Mutating a nanobody against a hemerythrin-like protein

The target was a hemerythrin-like domain-containing protein from Actinomycetota.

Target sequence: MCSYCGCKDIDLIGRYMDEHEQLVNELGILRRACDKQDLDAVQAACAHLAGLMQPHFDSEERSLFAVLREDEDFTEHVDDLCAEHGDLWGLFDAVKQGDFGGYKAFEDRLRVHMDREDNGLFPAAAVSLDGPSWERIMELA

Starting nanobody, numbered sequentially rather than by an antibody scheme: DVQLQASGGGSVQAGGSLRLSCVASQNLSGYIAEGWYRQVPGSQRERVALIFFFKIETAGSVEGRFTISRDNAKNSIYLQMNNLKPEDSAVYYCRARNRREYWGQGTQVTVSS

A model of the two together, with the target as the first chain:
Amino acid sequence: MCSYCGCKDIDLIGRYMDEHEQLVNELGILRRACDKQDLDAVQAACAHLAGLMQPHFDSEERSLFAVLREDEDFTEHVDDLCAEHGDLWGLFDAVKQGDFGGYKAFEDRLRVHMDREDNGLFPAAAVSLDGPSWERIMELA
Amino acid sequence: DVQLQASGGGSVQAGGSLRLSCVASQNLSGYIAEGWYRQVPGSQRERVALIFFFKIETAGSVEGRFTISRDNAKNSIYLQMNNLKPEDSAVYYCRARNRREYWGQGTQVTVSS
């Protein structure tokens, strides 16, 4: 988890990283369901995955991303990550609608996306943002 | 606070090369962005090249000609400038950033036809 942030900062970054771990677990379940072509299992995994993805992406976009976007060093990276959320929904929808072979593209893109956050954006935010900025982020999260 | 000392500027003919150096007074391993910017009198300072964590960004006008790099052991960032053009003439500033941003004093590059 994050080693050294303010109490609020540790909580939000830790929460997002825990949510990433939950998403990874659901990817494993979805992969196995797709491999077996088990429609009931695929639909159950997709429903649970969407229930995790929607609030997670929404929280990031309205809070951390919105505040970081104001900083010119972060703007391009945040815009890219936000666009990836849209791309991921597109890939997710294809799998949900029965393109089970599309699972690999979805999994690969989601894993790369989470890695860019866990090992890029989150550490950079922890180093660069001050207390008032984190207070704004937490209010919006 | 970190102090940044930029050097390596000078006068060259078009097509020539220069290497700019920026030495920091302390280790830059805790910084998230290091870059080179340039300014012509009467204009805003513009980004030339940036290292942001794992990504290098280079301005389109210098892409393929300028290369930014970092040497953590020497607390230094560099800008290798090849195939220089008269429009590259400017004062070049190095910058390092964590919560605060720090600027070097600048080094003049003059490219003659």

Binding was never measured, and every structure and outcome described here is a computed prediction.

1. The first step changed nanobody Phe53 to Leu in CDR2 and Arg97 to His in CDR3. Phe53 had rested on target Pro123 and Ala124, while Arg97 formed salt bridges with target Asp71 and Asp73. The mutations were predicted to destabilize the complex and were dropped. No reliable pose emerged, so lost charge pairing was only a possible cause.

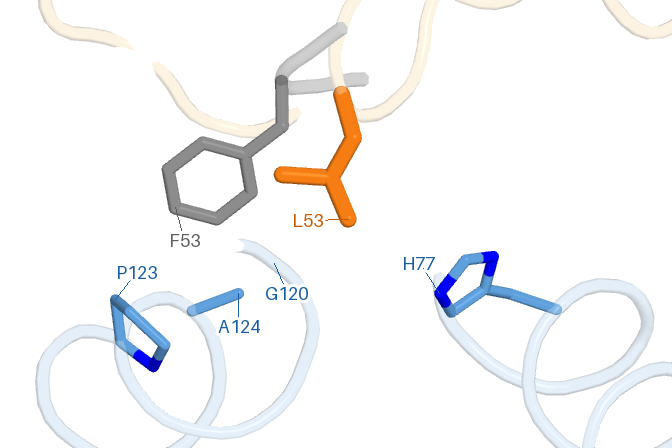
Phe53 to Leu near target Pro123 and Ala124, with the old side chain gray, the new one orange and target residues blue. Throughout, dashed lines are the polar contacts of just the one model drawn; the text counts only contacts that most of the models share.

2. Arg95 to Ala and Arg99 to Gln both altered CDR3. Arg95 had paired with target Asp73, and Arg99 had touched target Asp130 and hydrogen-bonded to the Leu129 backbone. The prediction was a less stable complex, leaving the starting design as the incumbent. The variant could not be placed confidently, but removing positive charges beside an acidic surface plausibly hurt.

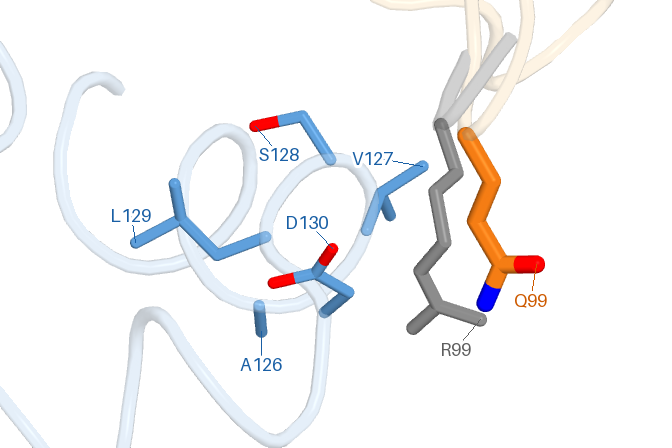
Arg99 to Gln, overlaid on the earlier pose, near target Leu129 and Asp130.

3. Phe52 to Tyr in CDR2 accompanied Arg97 to Ser. Phe52 had lain against target Asp73, Phe74 and His77, and Arg97 had bridged target Asp71 and Asp73. This pair was also predicted to destabilize the complex and was discarded. Its geometry was uncertain, although the loss of Arg97 was again a suspect.

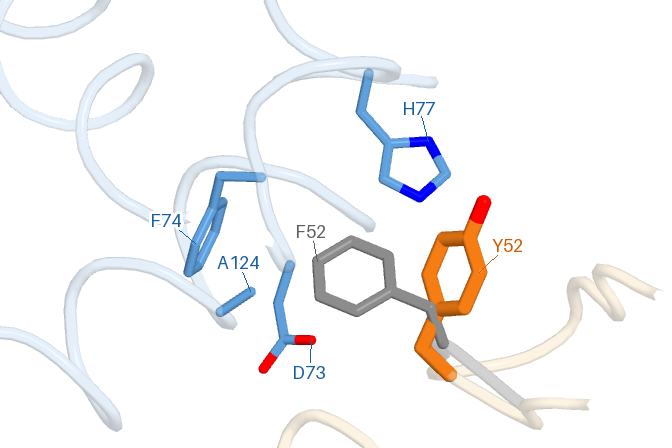
Phe52 to Tyr, overlaid on the earlier pose, near target Asp73, Phe74 and His77.

4. Gly30 to Met in CDR1 came with Glu57 to Asn in CDR2. Gly30 had grazed target Val127, and Glu57 had sat near the like charge of target Glu76. Predicted stability was about the same, so the incumbent stayed. Met30 found no steady partner, while Asn57 met target Glu76 and nanobody Ala33 met target Asp73. Relieving the repulsion was apparently insufficient.

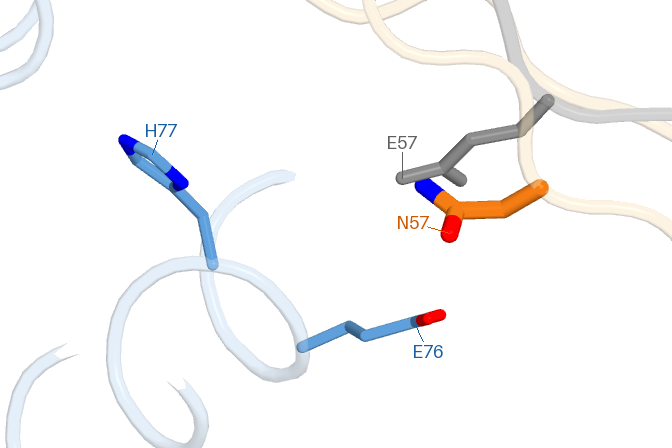
Glu57 to Asn beside target Glu76 and His77.

5. Phe52 to Leu and Phe53 to Val replaced neighboring rings, the first lying on target Asp73, Phe74 and His77, the second on target Pro123 and Ala124. Together they were predicted to stabilize the complex greatly, and the variant became the incumbent. Leu52 kept target Asp73, whereas Val53 had no lasting contact. Framework Arg47 gained a salt bridge to target Glu72, and nanobody Phe54 reached target Phe74. The smaller side chains may have let CDR2 settle more favorably, though neither could be credited alone.

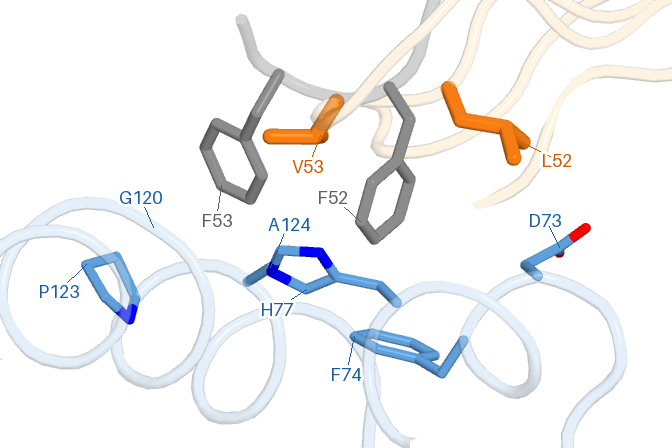
Phe52 to Leu and Phe53 to Val near target Asp73, Phe74, Pro123 and Ala124.

6. Glu57 to Tyr was combined with Asn98 to Arg in CDR3. Glu57 still faced target Glu76, and Asn98 brushed target Val127 and Ser128. Modelled stability hardly moved, and neither mutation was kept. Tyr57 lay against target Glu76 and His77 and hydrogen-bonded to His77 and Asp80, while Arg98 remained peripheral. Nanobody Arg47 exchanged target Glu72 and Asp73 for Glu76, so gains and losses may have cancelled.

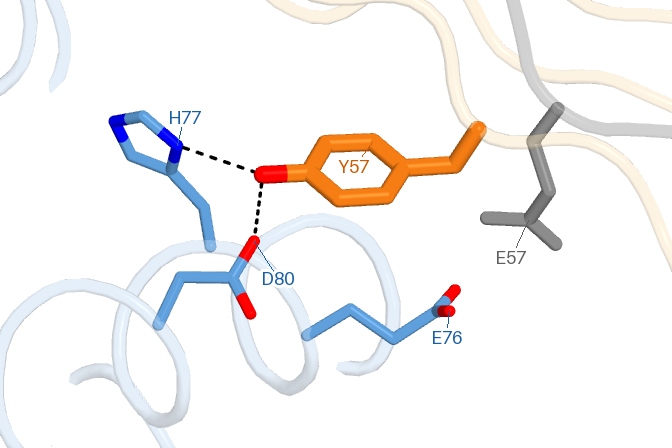
Glu57 to Tyr beside target Glu76, His77 and Asp80.

7. The next step made Leu52 to Phe and Phe54 to Tyr. Leu52 had touched target Asp73, and Phe54 had nestled among target Phe74, His77, Gly120, Leu121 and Ala124. Destabilization was predicted, and the incumbent held. Phe52 regained its original contacts, Tyr54 lay instead on target Arg116 and Gly120, and nanobody Arg47 lost target Glu72. Either the added bulk or the new hydroxyl could have displaced the loop.

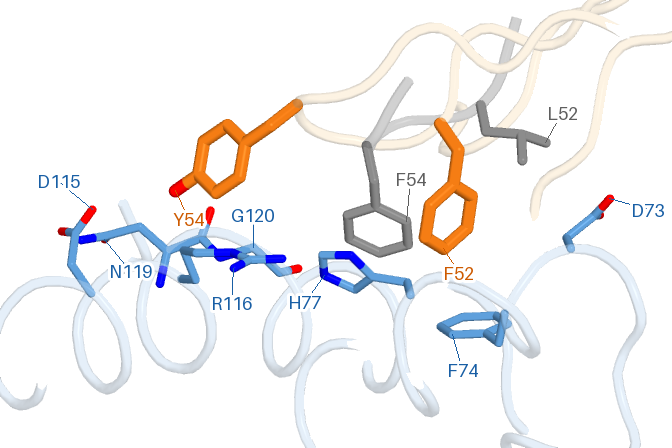
Leu52 to Phe and Phe54 to Tyr near target Phe74, His77, Arg116 and Gly120.

8. Ile32 to Thr in CDR1 was paired with Leu52 to Tyr. Both old residues had touched target Asp73, with Ile32 also covering target Phe74, Ala124 and Ser128. The pair was predicted to destabilize the complex severely and was rejected. Tyr52 hydrogen-bonded to target Asp73, but Thr32 only skimmed target Val127 and Ser128. The new polar bond probably could not repay the lost hydrophobic packing.

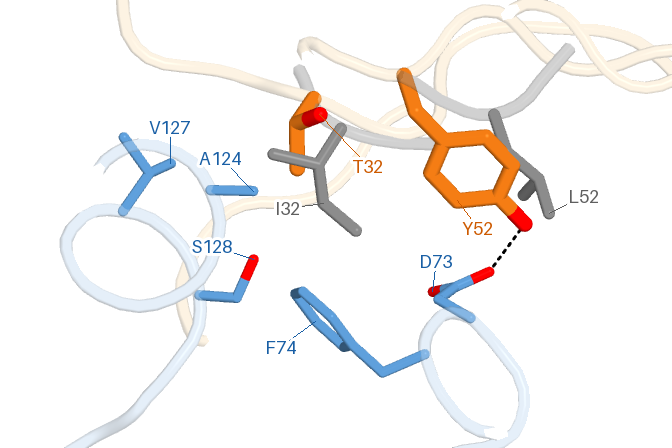
Ile32 to Thr and Leu52 to Tyr near target Asp73, Phe74, Ala124 and Val127.

9. Gly30 to Ile joined Glu57 to Tyr and Asn98 to Arg. Gly30 and Asn98 had bordered target Val127, and Glu57 lay near target Glu76. Computed stability was essentially unchanged, and the incumbent remained. The pose shifted, with Ile30 unengaged, Arg98 against target Val127 and Tyr57 bonded as in step 6. Nanobody Arg47 again traded partners, perhaps offsetting those gains.

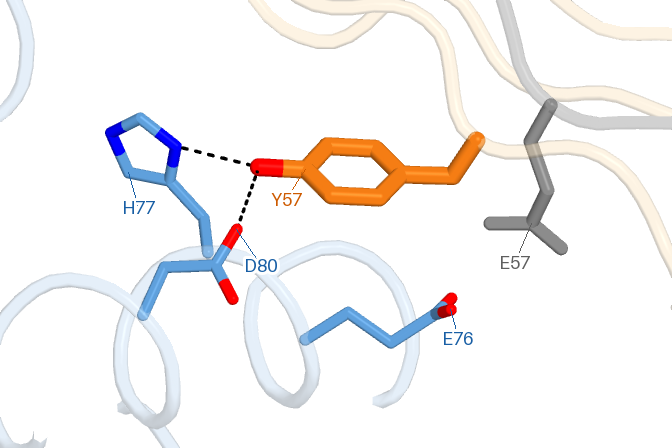
Glu57 to Tyr with target Glu76, His77 and Asp80.

10. This step combined Ile32 to Val, Lys55 to Asn and Glu57 to Tyr. Ile32 had covered target Asp73, Phe74, Ala124 and Ser128, while Lys55 formed a salt bridge with target Glu76, close to nanobody Glu57. The set was predicted to stabilize the complex and was carried forward. Val32 met target Ala124 and Val127, Asn55 touched target His77 and hydrogen-bonded to Arg116, and Tyr57 again engaged target His77 and Asp80. Since earlier Tyr57 variants had been neutral, Val32 or Asn55 probably contributed, perhaps by helping the tyrosine fit.

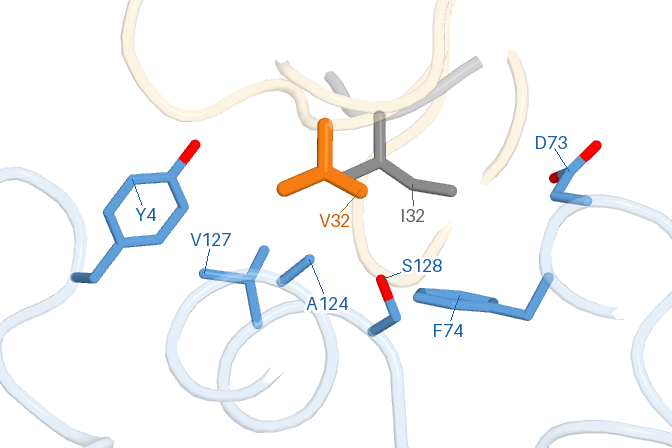
Ile32 to Val near target Phe74, Ala124 and Val127.

11. Leu50 to His and Tyr57 to Ser both fell in CDR2. Leu50 had leaned on target Asp73, and Tyr57 had spanned target Glu76, His77 and Asp80. A less stable complex was predicted, so both were dropped. His50 hydrogen-bonded to target Asp73 and Ser57 to target Glu76. Serine was probably too short to replace the tyrosine's contacts, although His50 may have shared the blame.

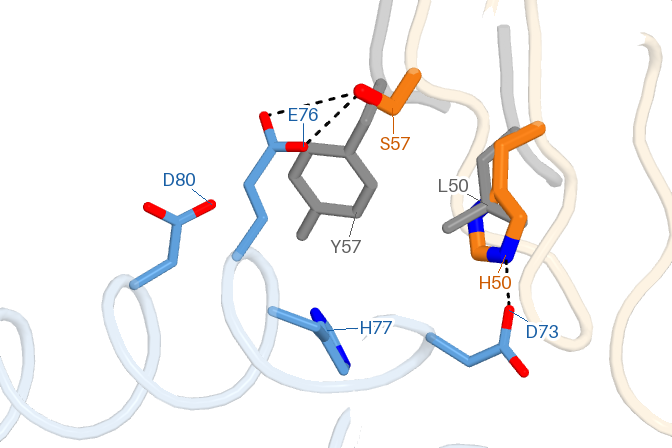
Leu50 to His and Tyr57 to Ser near target Asp73, Glu76, His77 and Asp80.

12. Gly30 to Ile and Asn98 to Arg were tried on the current incumbent, where both old residues lightly touched target Val127. They left predicted stability about level and were not retained. Arg98 rested on that valine while Ile30 made no persistent contact, suggesting that extra bulk at this edge offered little.

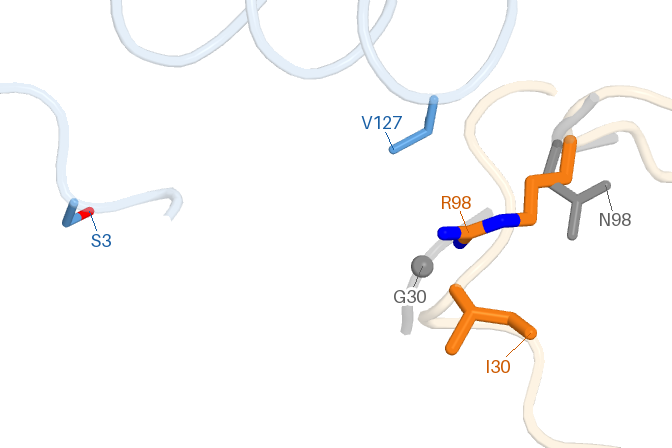
Gly30 to Ile and Asn98 to Arg near target Ser3 and Val127.

13. Phe54 to Gly was tested with Asn98 to Arg. By now Phe54 only grazed target Asn119, and Asn98 brushed target Val127 and Ser128. The mutations were predicted to stabilize the complex, giving a new incumbent. Gly54 had no steady partner, Arg98 met target Val127, and nanobody Leu52 regained target Asp73. Earlier Arg98 variants had been neutral, so removing an underused ring or freeing the backbone seemed the likelier cause, though Gly54 was never tested alone.

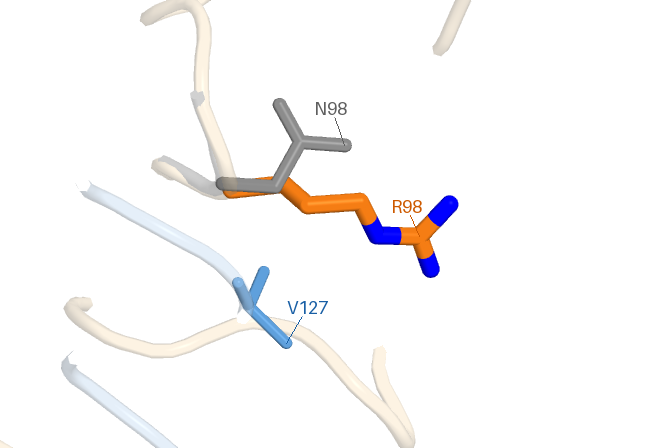
Asn98 to Arg beside target Val127.

14. Gly30 to Ser accompanied Leu52 to Asp. Gly30 had skimmed target Val127, while Leu52 lay against target Asp73, Phe74 and His77. Strong destabilization was predicted, and the incumbent stood. Ser30 stayed marginal. Asp52 still touched target Phe74 and hydrogen-bonded to His77, which lost its bond to nanobody Tyr57. A carboxylate was probably costly against an aromatic ring on an already acidic surface.

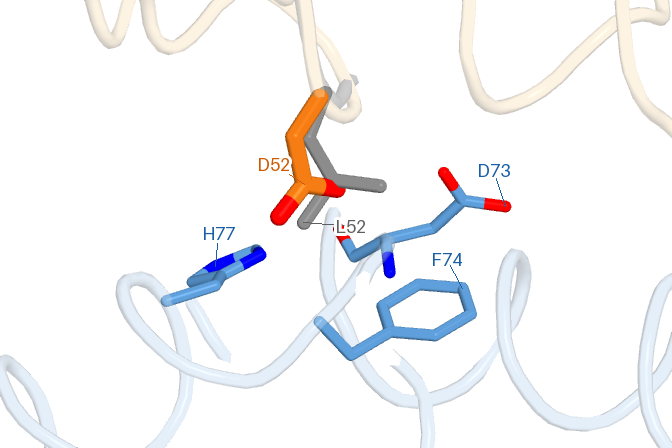
Leu52 to Asp beside target Asp73, Phe74 and His77.

15. Ala33 to Met, Asn55 to Thr and Tyr57 to Met were made together. Ala33 had touched target Asp73, Asn55 target His77, and Tyr57 target Glu76, His77 and Asp80. The combination was predicted to destabilize the complex markedly and was discarded. Thr55 and Met57 preserved the packing, but the tyrosine's hydrogen bonds vanished. Met33 reached target Phe74 while nanobody Leu50 and Leu52 left target Asp73, so crowding may have added to the cost.

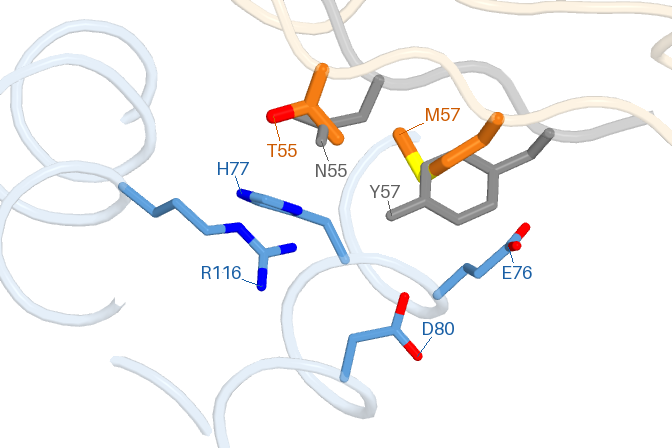
Asn55 to Thr and Tyr57 to Met near target Glu76, His77, Asp80 and Arg116.

16. Ala33 to Ser and Arg98 to Gly altered residues resting on target Asp73 and Val127, respectively. The complex was predicted to be about as stable, and the incumbent was kept. Ser33 hydrogen-bonded to target Asp73, and Gly98 scarcely reached the target. Either both mutations mattered little or their effects balanced.

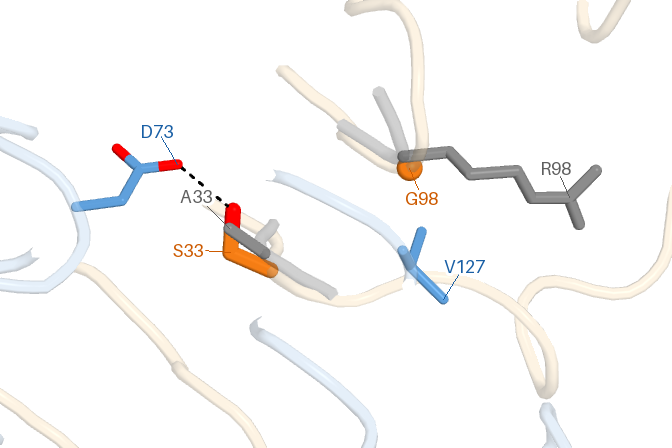
Ala33 to Ser and Arg98 to Gly near target Asp73 and Val127.

The best design came from step 13 and was predicted to form a far more stable complex than the starting nanobody, with a confidently modelled interface. It carried Ile32 to Val, Phe52 to Leu, Phe53 to Val, Phe54 to Gly, Lys55 to Asn, Glu57 to Tyr and Asn98 to Arg.

Final sequence: DVQLQASGGGSVQAGGSLRLSCVASQNLSGYVAEGWYRQVPGSQRERVALILVGNIYTAGSVEGRFTISRDNAKNSIYLQMNNLKPEDSAVYYCRARRRREYWGQGTQVTVSS

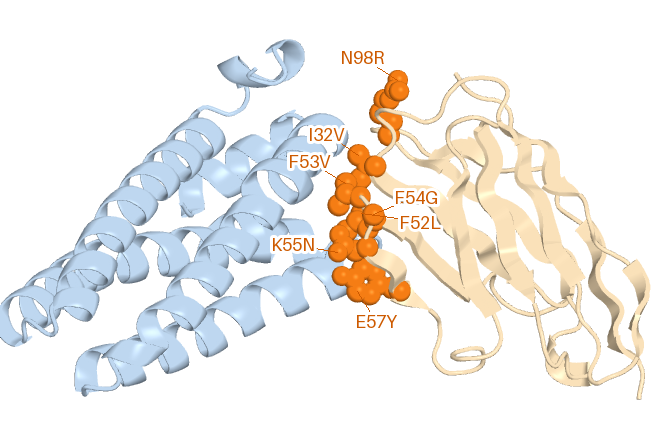
The whole final complex, with the target pale blue, the nanobody pale orange and side chains that differ from the start as orange spheres.

Because mutations always came in groups, the preferences of individual positions remained inferences. The predictions favored positive charge facing the target's acidic loop and adjoining helix: nanobody Arg95 and Arg97 at target Asp73, Arg97 also at Asp71, and Arg47 at Glu76. Nanobody Arg99 held the target's Leu129 backbone. They also favored moderate aliphatic side chains at nanobody positions 32 and 52, around target Phe74, and a slimmer CDR2 with Val53, Gly54 and Asn55. In that setting, Tyr57 supplied both a ring for packing and a hydroxyl for target His77 and Asp80, while nanobody positions 30 and 98 appeared tolerant. The predictions went against variants that removed the original CDR3 contact arginines, made position 32 polar, put an acid or a ring at 52, added bulk at 33, or gave up Tyr57.